The target is general stress protein 69, a bacterial protein. Its binding site combines strands with neighbouring helices and loops, and the binder is a 91-residue minibinder.

Target sequence: MQYVKLGHSGLEVSPICIGCMGFGDPALGHPRWSLDEEASRSLIRHALEGGINFFDTANLYSNGNSEEIVGRALRDFVNRDSVVIATKLCAPMHNGPNAFGLSRKTIMTEVDHSLRRLGTDYIDLYQIHRRDQTTPWEETLEALHDLVKAGKVRYLGASSMMAWEFAKALHLQRTNGWTRFISMQDNYNLLAREEEREMLPLCADEGVQTVVYSPLARGRLARPWGTTTRRSETEPAGAEQNEATAAAD

Starting binder: GDRSRRSLLQPKIRFQPDDDDDDDDFSKFIIVFSVSSDDDDGDTTFTFEVMFVKDGKRYKFRAVGDVTPFELIQALLDFVKELEKRQEEGR

Predicted starting complex, target first:
Amino acid sequence: MQYVKLGHSGLEVSPICIGCMGFGDPALGHPRWSLDEEASRSLIRHALEGGINFFDTANLYSNGNSEEIVGRALRDFVNRDSVVIATKLCAPMHNGPNAFGLSRKTIMTEVDHSLRRLGTDYIDLYQIHRRDQTTPWEETLEALHDLVKAGKVRYLGASSMMAWEFAKALHLQRTNGWTRFISMQDNYNLLAREEEREMLPLCADEGVQTVVYSPLARGRLARPWGTTTRRSETEPAGAEQNEATAAAD
Amino acid sequence: GDRSRRSLLQPKIRFQPDDDDDDDDFSKFIIVFSVSSDDDDGDTTFTFEVMFVKDGKRYKFRAVGDVTPFELIQALLDFVKELEKRQEEGR
Repeated sequence: MQYVKLGHSGLEVSPICIGCMGFGDPALGHPRWSLDEEASRSLIRHALEGGINFFDTANLYSNGNSEEIVGRALRDFVNRDSVVIATKLCAPMHNGPNAFGLSRKTIMTEVDHSLRRLGTDYIDLYQIHRRDQTTPWEETLEALHDLVKAGKVRYLGASSMMAWEFAKALHLQRTNGWTRFISMQDNYNLLAREEEREMLPLCADEGVQTVVYSPLARGRLARPWGTTTRRSETEPAGAEQNEATAAAD
Repeated sequence: GDRSRRSLLQPKIRFQPDDDDDDDDFSKFIIVFSVSSDDDDGDTTFTFEVMFVKDGKRYKFRAVGDVTPFELIQALLDFVKELEKRQEEGR
């Protein structure tokens, strides 16, 4: 496995990152497509054996159960310093005031919840899940910087926003001497849209690594992990099982 | 329905170079894969497409069909290994 630097940084990651959105007790996550802890752990072990060191979760995923599963599995399988744990915040974790967004209060609260669920005293890459337009950028960016200075977070990343919003954030970080973002995670479907095309040149110019997230497309889900579901020979597998009907050109 | 589909569960994942755009200089991507399960015994077809730029050339990774999370991760590892081999051979 050839490892790469994550943007303009010294952090070395596998070029494949495991997205942990599907990890969680079906009762806490999604009953139809969540991988329970046993299945999730076996997947994490396989990824580690393949040389993957980069795992991406979020506080939102399965109401925090994804972070718990990832934290336990990685602690059981490997030394903490051999892996790169990324997580995210912004989405609401409850229905009250200060649940949504990227205010200083929410950032300081949610990082401690994520550290507890992960069972570790630091996060390698802390990512804002999306832009919180209701909070001044300066408040958000300084709070994130303070987390790095406090040693709770090592690196900062962003996700899902307009290129002009991200350019403004990078400018503010540079002019204030704040820790800069080193990665931008974009959904593959959004990268195909014309309005997202400015993000790629911006990231290249600024030395920010684009991290592409692509959920399963059309249809639902692959078979349950570690489980072989069988059918009689008389039932077809499905219309598109072996056909390369990739993107509409 | 139960059947001998385990012998037919080999992933049908194809790697296809995209030569349609000679001046497309995207940065290298790091791919994040979310994997999940389907508790239905039905056929689920998904299309997954990611575009890489390596040494000024544009590549597409496409995966179509029913795969387990293990098969998908293994195919991605094999894909990365193929790209690394092409880089070493000056492709």

All structures and outcomes here are computed predictions, not measurements. At the start, the binder's second strand pairs with the target's backbone around Cys17 and Val212, while its second helix lies against target Ile16, Leu43 and His46. Each mutant changes the binder and is compared with the template, the best design so far.

## Mutant 1

What follows from changing arginine 14 to alanine, in the first strand, and valine 67 to glutamine, in a loop?

Result: The mutant scores level with the template, which stays. Arg14 only grazes target Asn242, and neither new residue holds a steady contact, suggesting that both positions are peripheral.

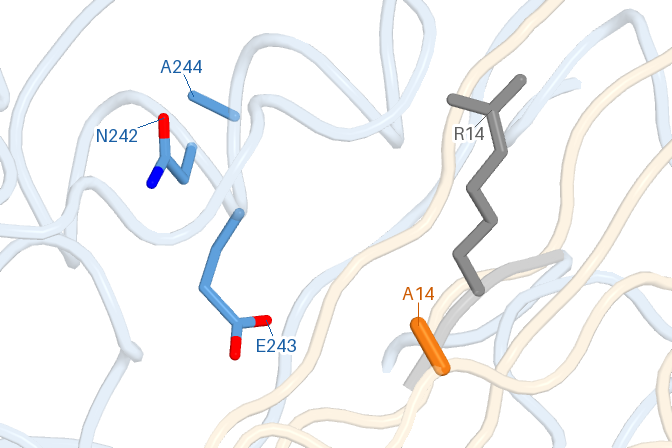
Arginine 14 to alanine near target Asn242, with the old side chain gray, the new one orange and target residues blue. Only one of the repeated predictions is pictured each time, with dashes for its possible hydrogen bonds; the discussion ignores those that don't recur across predictions.

## Mutant 2

How does the binder take aspartate 41 to glutamate and glycine 42 to aspartate, in a loop, with leucine 77 to tyrosine in the second helix?

Result: It scores below the template and is dropped. No reliable bound arrangement emerges. Previously, Gly42's backbone hydrogen-bonded to target Arg231, and Leu77 rested on target Gly50 and Ile52. Bulky tyrosine may crowd that spot, or the loop may need glycine's flexibility.

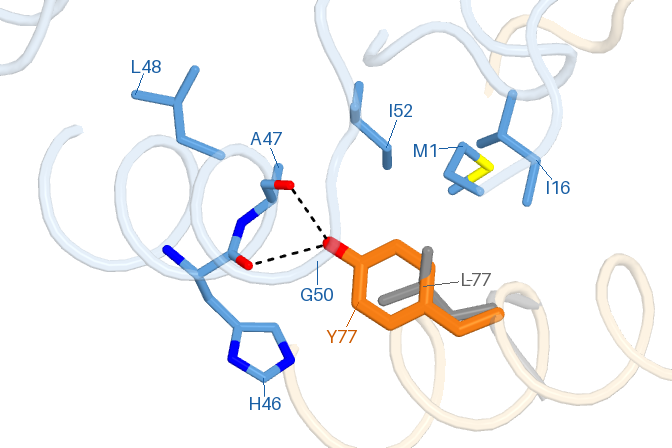
Leucine 77 to tyrosine near target Gly50 and Ile52.

## Mutant 3

What about isoleucine 31 to phenylalanine, in the second strand, and arginine 62 to lysine, in the fourth?

Result: Scoring about the same, this mutant leaves the template in place. Phe31 keeps the backbone bonds to target Pro15 and Cys17, and its ring reaches target Tyr188 and Val212. Binder Ile30 loses target Pro15, possibly offsetting that gain. Position 62 makes no lasting contact either way.

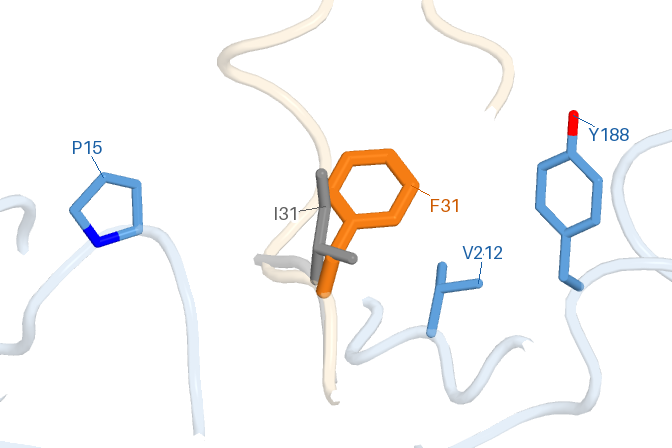
Isoleucine 31 to phenylalanine with target Pro15, Tyr188 and Val212.

## Mutant 4

Do isoleucine 30 to leucine and aspartate 38 to glutamate, both in the second strand, matter?

Result: The mutant scores above the template and replaces it. Leu30 stays against target Pro15, Phe54 and Val211 but gives up Val4, Gln209 and a backbone bond to Thr210. Position 38 remains marginal. The binder shifts, bringing its Phe33 onto target Ile18, though the contacts offer no clear explanation for the gain.

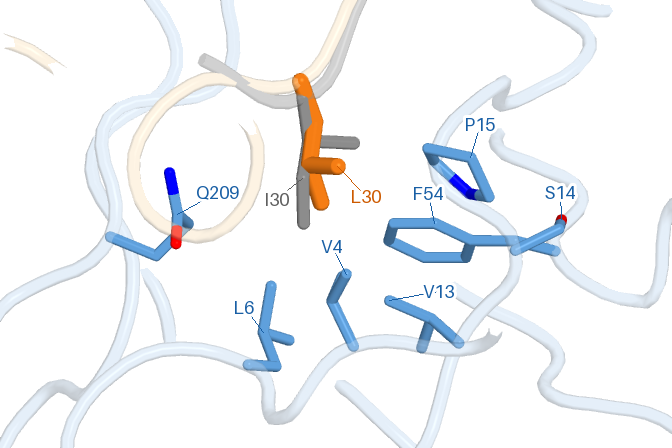
Isoleucine 30 to leucine among target Val4, Pro15 and Phe54.

## Mutant 5

What happens with loop lysine 28 to aspartate, plus isoleucine 31 to alanine and valine 32 to lysine in the second strand?

Result: It scores roughly even, so the template stands. Asp28 keeps a backbone bond to target Gln209. Val32 sat against target Cys17, Val211 and Tyr213; the longer Lys32 reaches a salt bridge with target Asp56 and a hydrogen bond with Gln185, though near the like-charged Lys88. Ala31 still pairs through its backbone, while binder Leu30 loses target Phe54.

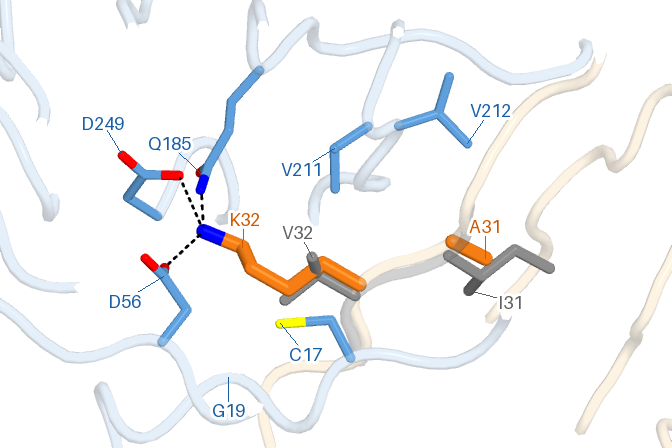
Valine 32 to lysine and isoleucine 31 to alanine near target Cys17, Asp56 and Gln185.

## Mutant 6

And if lysine 28 to aspartate and valine 32 to lysine come with leucine 77 to isoleucine?

Result: This combination scores above the template and is carried forward. Lys32 again finds target Asp56 and Gln185, and Ile77 trades target Gly50 for Met1 while holding Ile52. Comparison with mutant 5 suggests that keeping Ile31, introducing Ile77, or both make the difference.

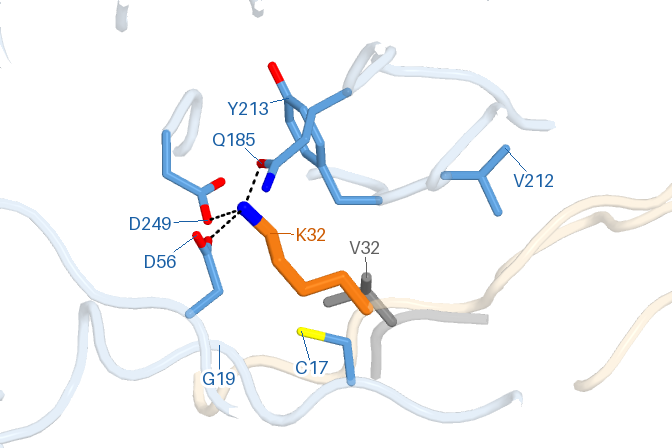
Valine 32 to lysine with target Asp56, Gln185 and Tyr213.

## Mutant 7

Where do loop aspartate 25 to arginine and second-helix isoleucine 73 to leucine lead?

Result: The pair scores above the template and becomes the new one. Arg25 brushes target Glu196 and Ala204, where aspartate had no steady contact. Leu73 keeps target Ile18, His46 and Ala47 but loses Ile52. The contacts hardly account for the gain, although leucine generally suits a helix better than isoleucine.

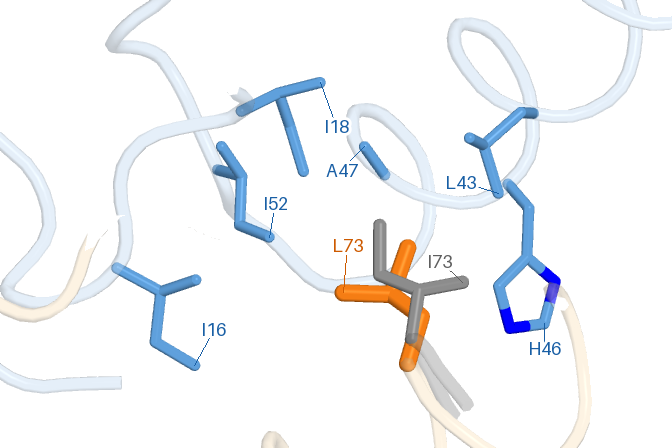
Isoleucine 73 to leucine against target Ile18, His46 and Ala47.

## Mutant 8

What comes of serine 37 to isoleucine, in the second strand, and valine 80 to isoleucine, in the second helix?

Result: The mutant scores much like the template and is set aside. Ser37 skimmed target Trp33, whereas Ile37 leans on target Leu35 and Trp225. Ile80 meets target Pro15 and Ile16, as valine did. The added hydrophobic bulk brings no evident benefit.

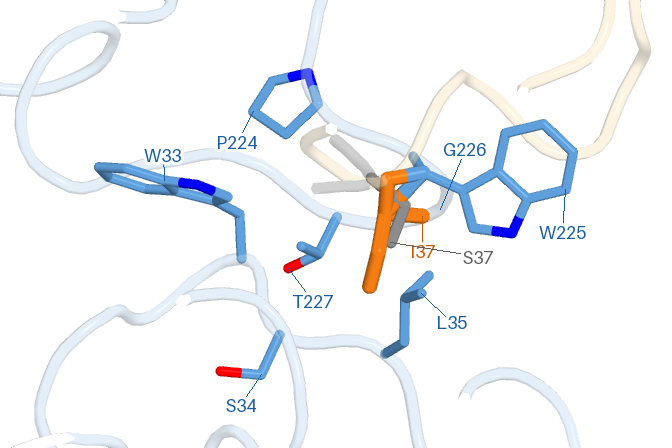
Serine 37 to isoleucine near target Trp33, Leu35 and Trp225.

## Mutant 9

How do phenylalanine 33 to tyrosine and threonine 45 to glutamate fare in the second and third strands?

Result: They score on a par with the template, which remains. Tyr33 preserves backbone bonds to target Cys17 and Gly19 but loses contact with Ile18. Position 45 stays at the fringe. The strand pairing may matter more here than the ring's exact fit.

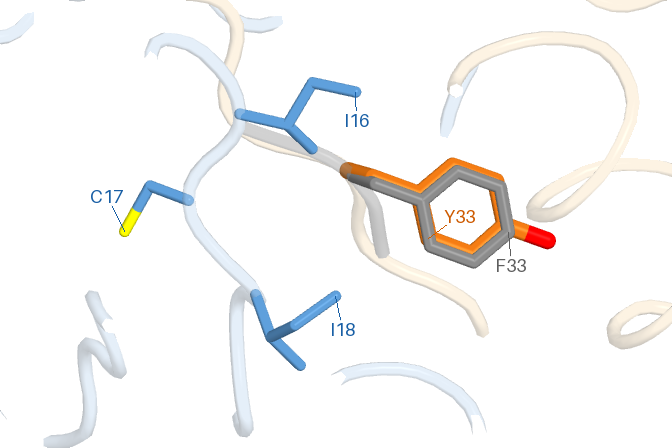
Phenylalanine 33 to tyrosine beside target Cys17 and Ile18.

## Mutant 10

What is the effect of loop aspartate 28 to serine with second-helix glutamine 74 to histidine?

Result: The mutant scores below the template and is discarded. Ser28 loses the backbone bond to target Gln209. His74 still touches target His46 but lacks glutamine's hydrogen bond to it. Either loss could be responsible.

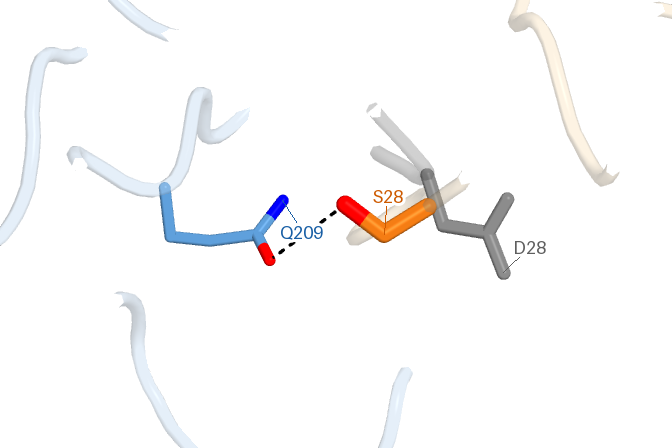
Aspartate 28 to serine beside target Gln209.

## Mutant 11

What if serine 34 to aspartate and valine 35 to leucine, in the second strand, join methionine 51 to isoleucine in the third?

Result: The scores are about equal, and the template is kept. Asp34 loses serine's contact with target Leu216, and position 35 touches only lightly either way. Ile51 retains target Tyr188, Asn189 and Leu190 but not Arg193. These losses appear tolerable.

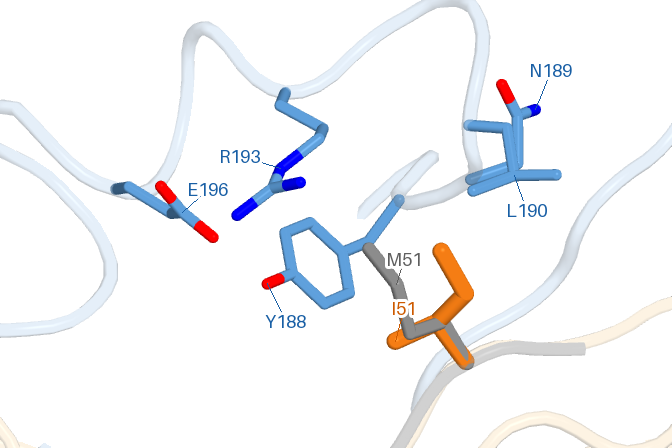
Methionine 51 to isoleucine near target Tyr188, Leu190 and Arg193.

## Mutant 12

What do second-strand serine 36 to glutamate, loop threonine 68 to serine and second-helix phenylalanine 70 to leucine do?

Result: Together they score above the template and take its place. Ser36 hydrogen-bonded to target Trp33 and Arg218. Glu36 instead lies along target Leu216 and Arg218, bonding to the backbone of Ala217 and Arg218; backbone amides are good partners for a carboxylate. Leu70 keeps target Leu43 and His46 but releases Ser42, and position 68 has no steady contact. Binder Phe33 and Pro69 gain target Leu43 and Leu35, respectively. No single change can be credited.

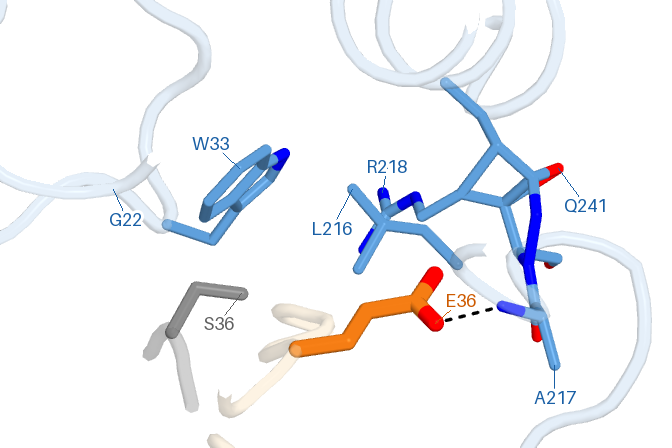
Serine 36 to glutamate with target Leu216, Ala217 and Arg218.

## Mutant 13

How do loop arginine 25 to glutamate, second-strand leucine 30 to histidine and second-helix isoleucine 77 to valine compare?

Result: The mutant scores far below the template and is abandoned. His30 adds a hydrogen bond to target Gln209, but sets a polar ring among the target's hydrophobic Val4, Val13, Pro15, Phe54 and Val211, which is probably costly. The shorter Val77 loses target Ile52, and Glu25 no longer brushes target Glu196, a like charge. All three may contribute.

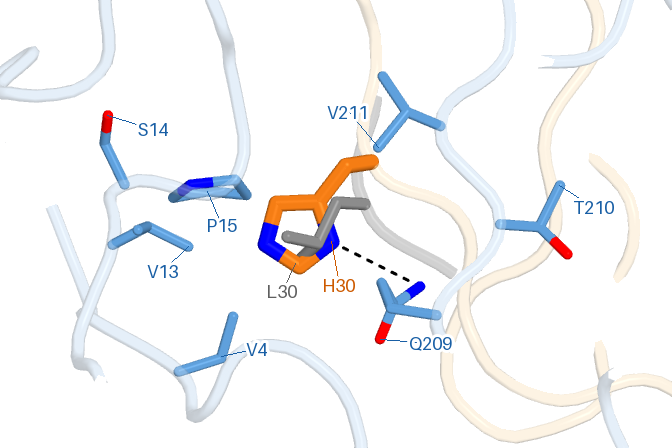
Leucine 30 to histidine among target Val4, Pro15, Gln209 and Val211.

## Mutant 14

What follows from isoleucine 31 to alanine, with leucine 76 to alanine and lysine 81 to arginine in the second helix?

Result: Scoring below the template, this mutant is not kept. Ala76 nearly loses target Ile16, which leucine covered, while Arg81 gains a bond to target Gly50's backbone. Ala31 preserves strand pairing, but binder Leu30 loses target Phe54, as in mutant 5. Thinner hydrophobic packing is a plausible cause.

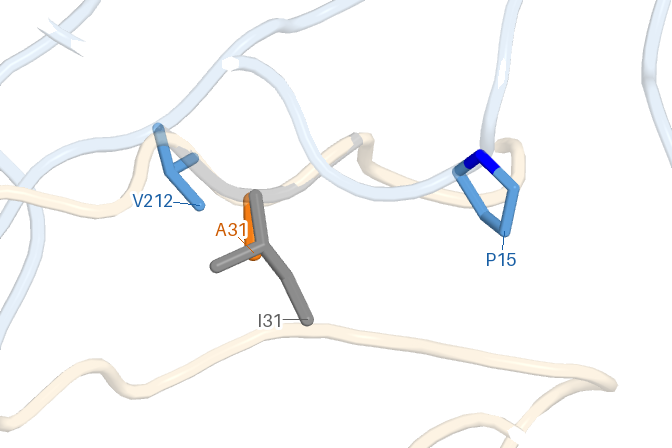
Isoleucine 31 to alanine near target Pro15 and Val212.

## Mutant 15

What about first-helix leucine 8 to glycine, second-strand glutamate 38 to aspartate and third-strand valine 50 to leucine?

Result: These score below the template, which stays. Position 8 has no steady target contact, though glycine could weaken its helix. Asp38 loses faint contacts with target Arg218 and Arg220. Leu50 only grazes target Val212, where valine nestled, and binder Phe33 slips off target Ile18 and Leu43. The larger leucine may disturb the fit.

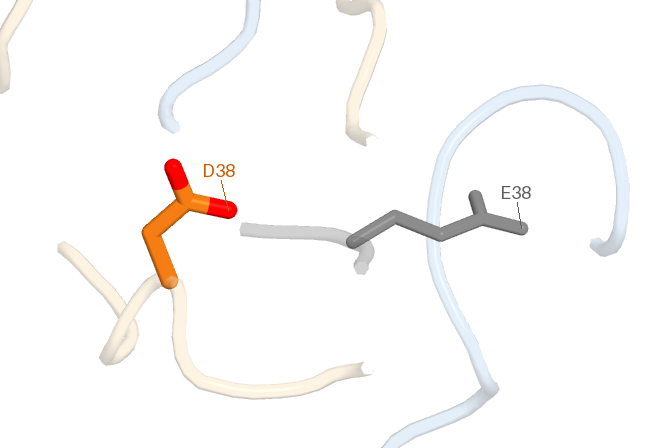
Glutamate 38 to aspartate, with the old binder laid onto the new pose and no target residue close enough to draw.

## What the target asks of a binder

The best design is mutant 12, which also carries the changes of mutants 4, 6 and 7. It scores far above the start, with a confidently predicted interface.

Final binder: GDRSRRSLLQPKIRFQPDDDDDDDRFSDFLIKFSVESEDDDGDTTFTFEVMFVKDGKRYKFRAVGDVSPLELLQALIDFVKELEKRQEEGR

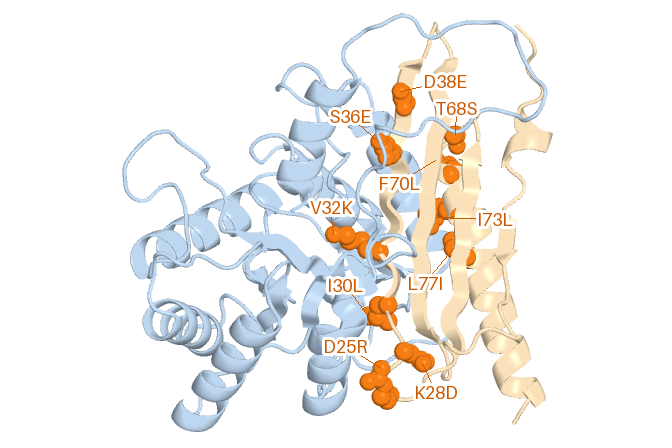
The final complex, with the target pale blue, the binder pale orange and side chains that differ from the start as orange spheres.

The predictions favor a binder strand, positions 30 to 33, that pairs with the target's backbone at Pro15, Cys17, Gly19, Thr210 and Val212. Its side chains match their surroundings: leucine at 30 for target Phe54 and Val211, a sizeable hydrophobic residue at 31, lysine at 32 for target Asp56, and an aromatic ring at 33. Further along, Glu36 meets the backbone of the target's Ala217–Arg218 loop, and Val50 rests on target Val212.

On the helix, they favor medium-sized aliphatic residues at 70, 73, 76, 77 and 80, covering target Ile16, Ile18, Leu43 and Ile52, with Gln74 bonding to target His46.

Since every mutant combines changes, the warnings are tentative. Avoid a polar ring at 30, alanine at 31 or 76, tyrosine or valine at 77, leucine at 50, and losing the hydrogen bonds from 28 and 74. Extra contacts alone do not ensure stronger predicted binding.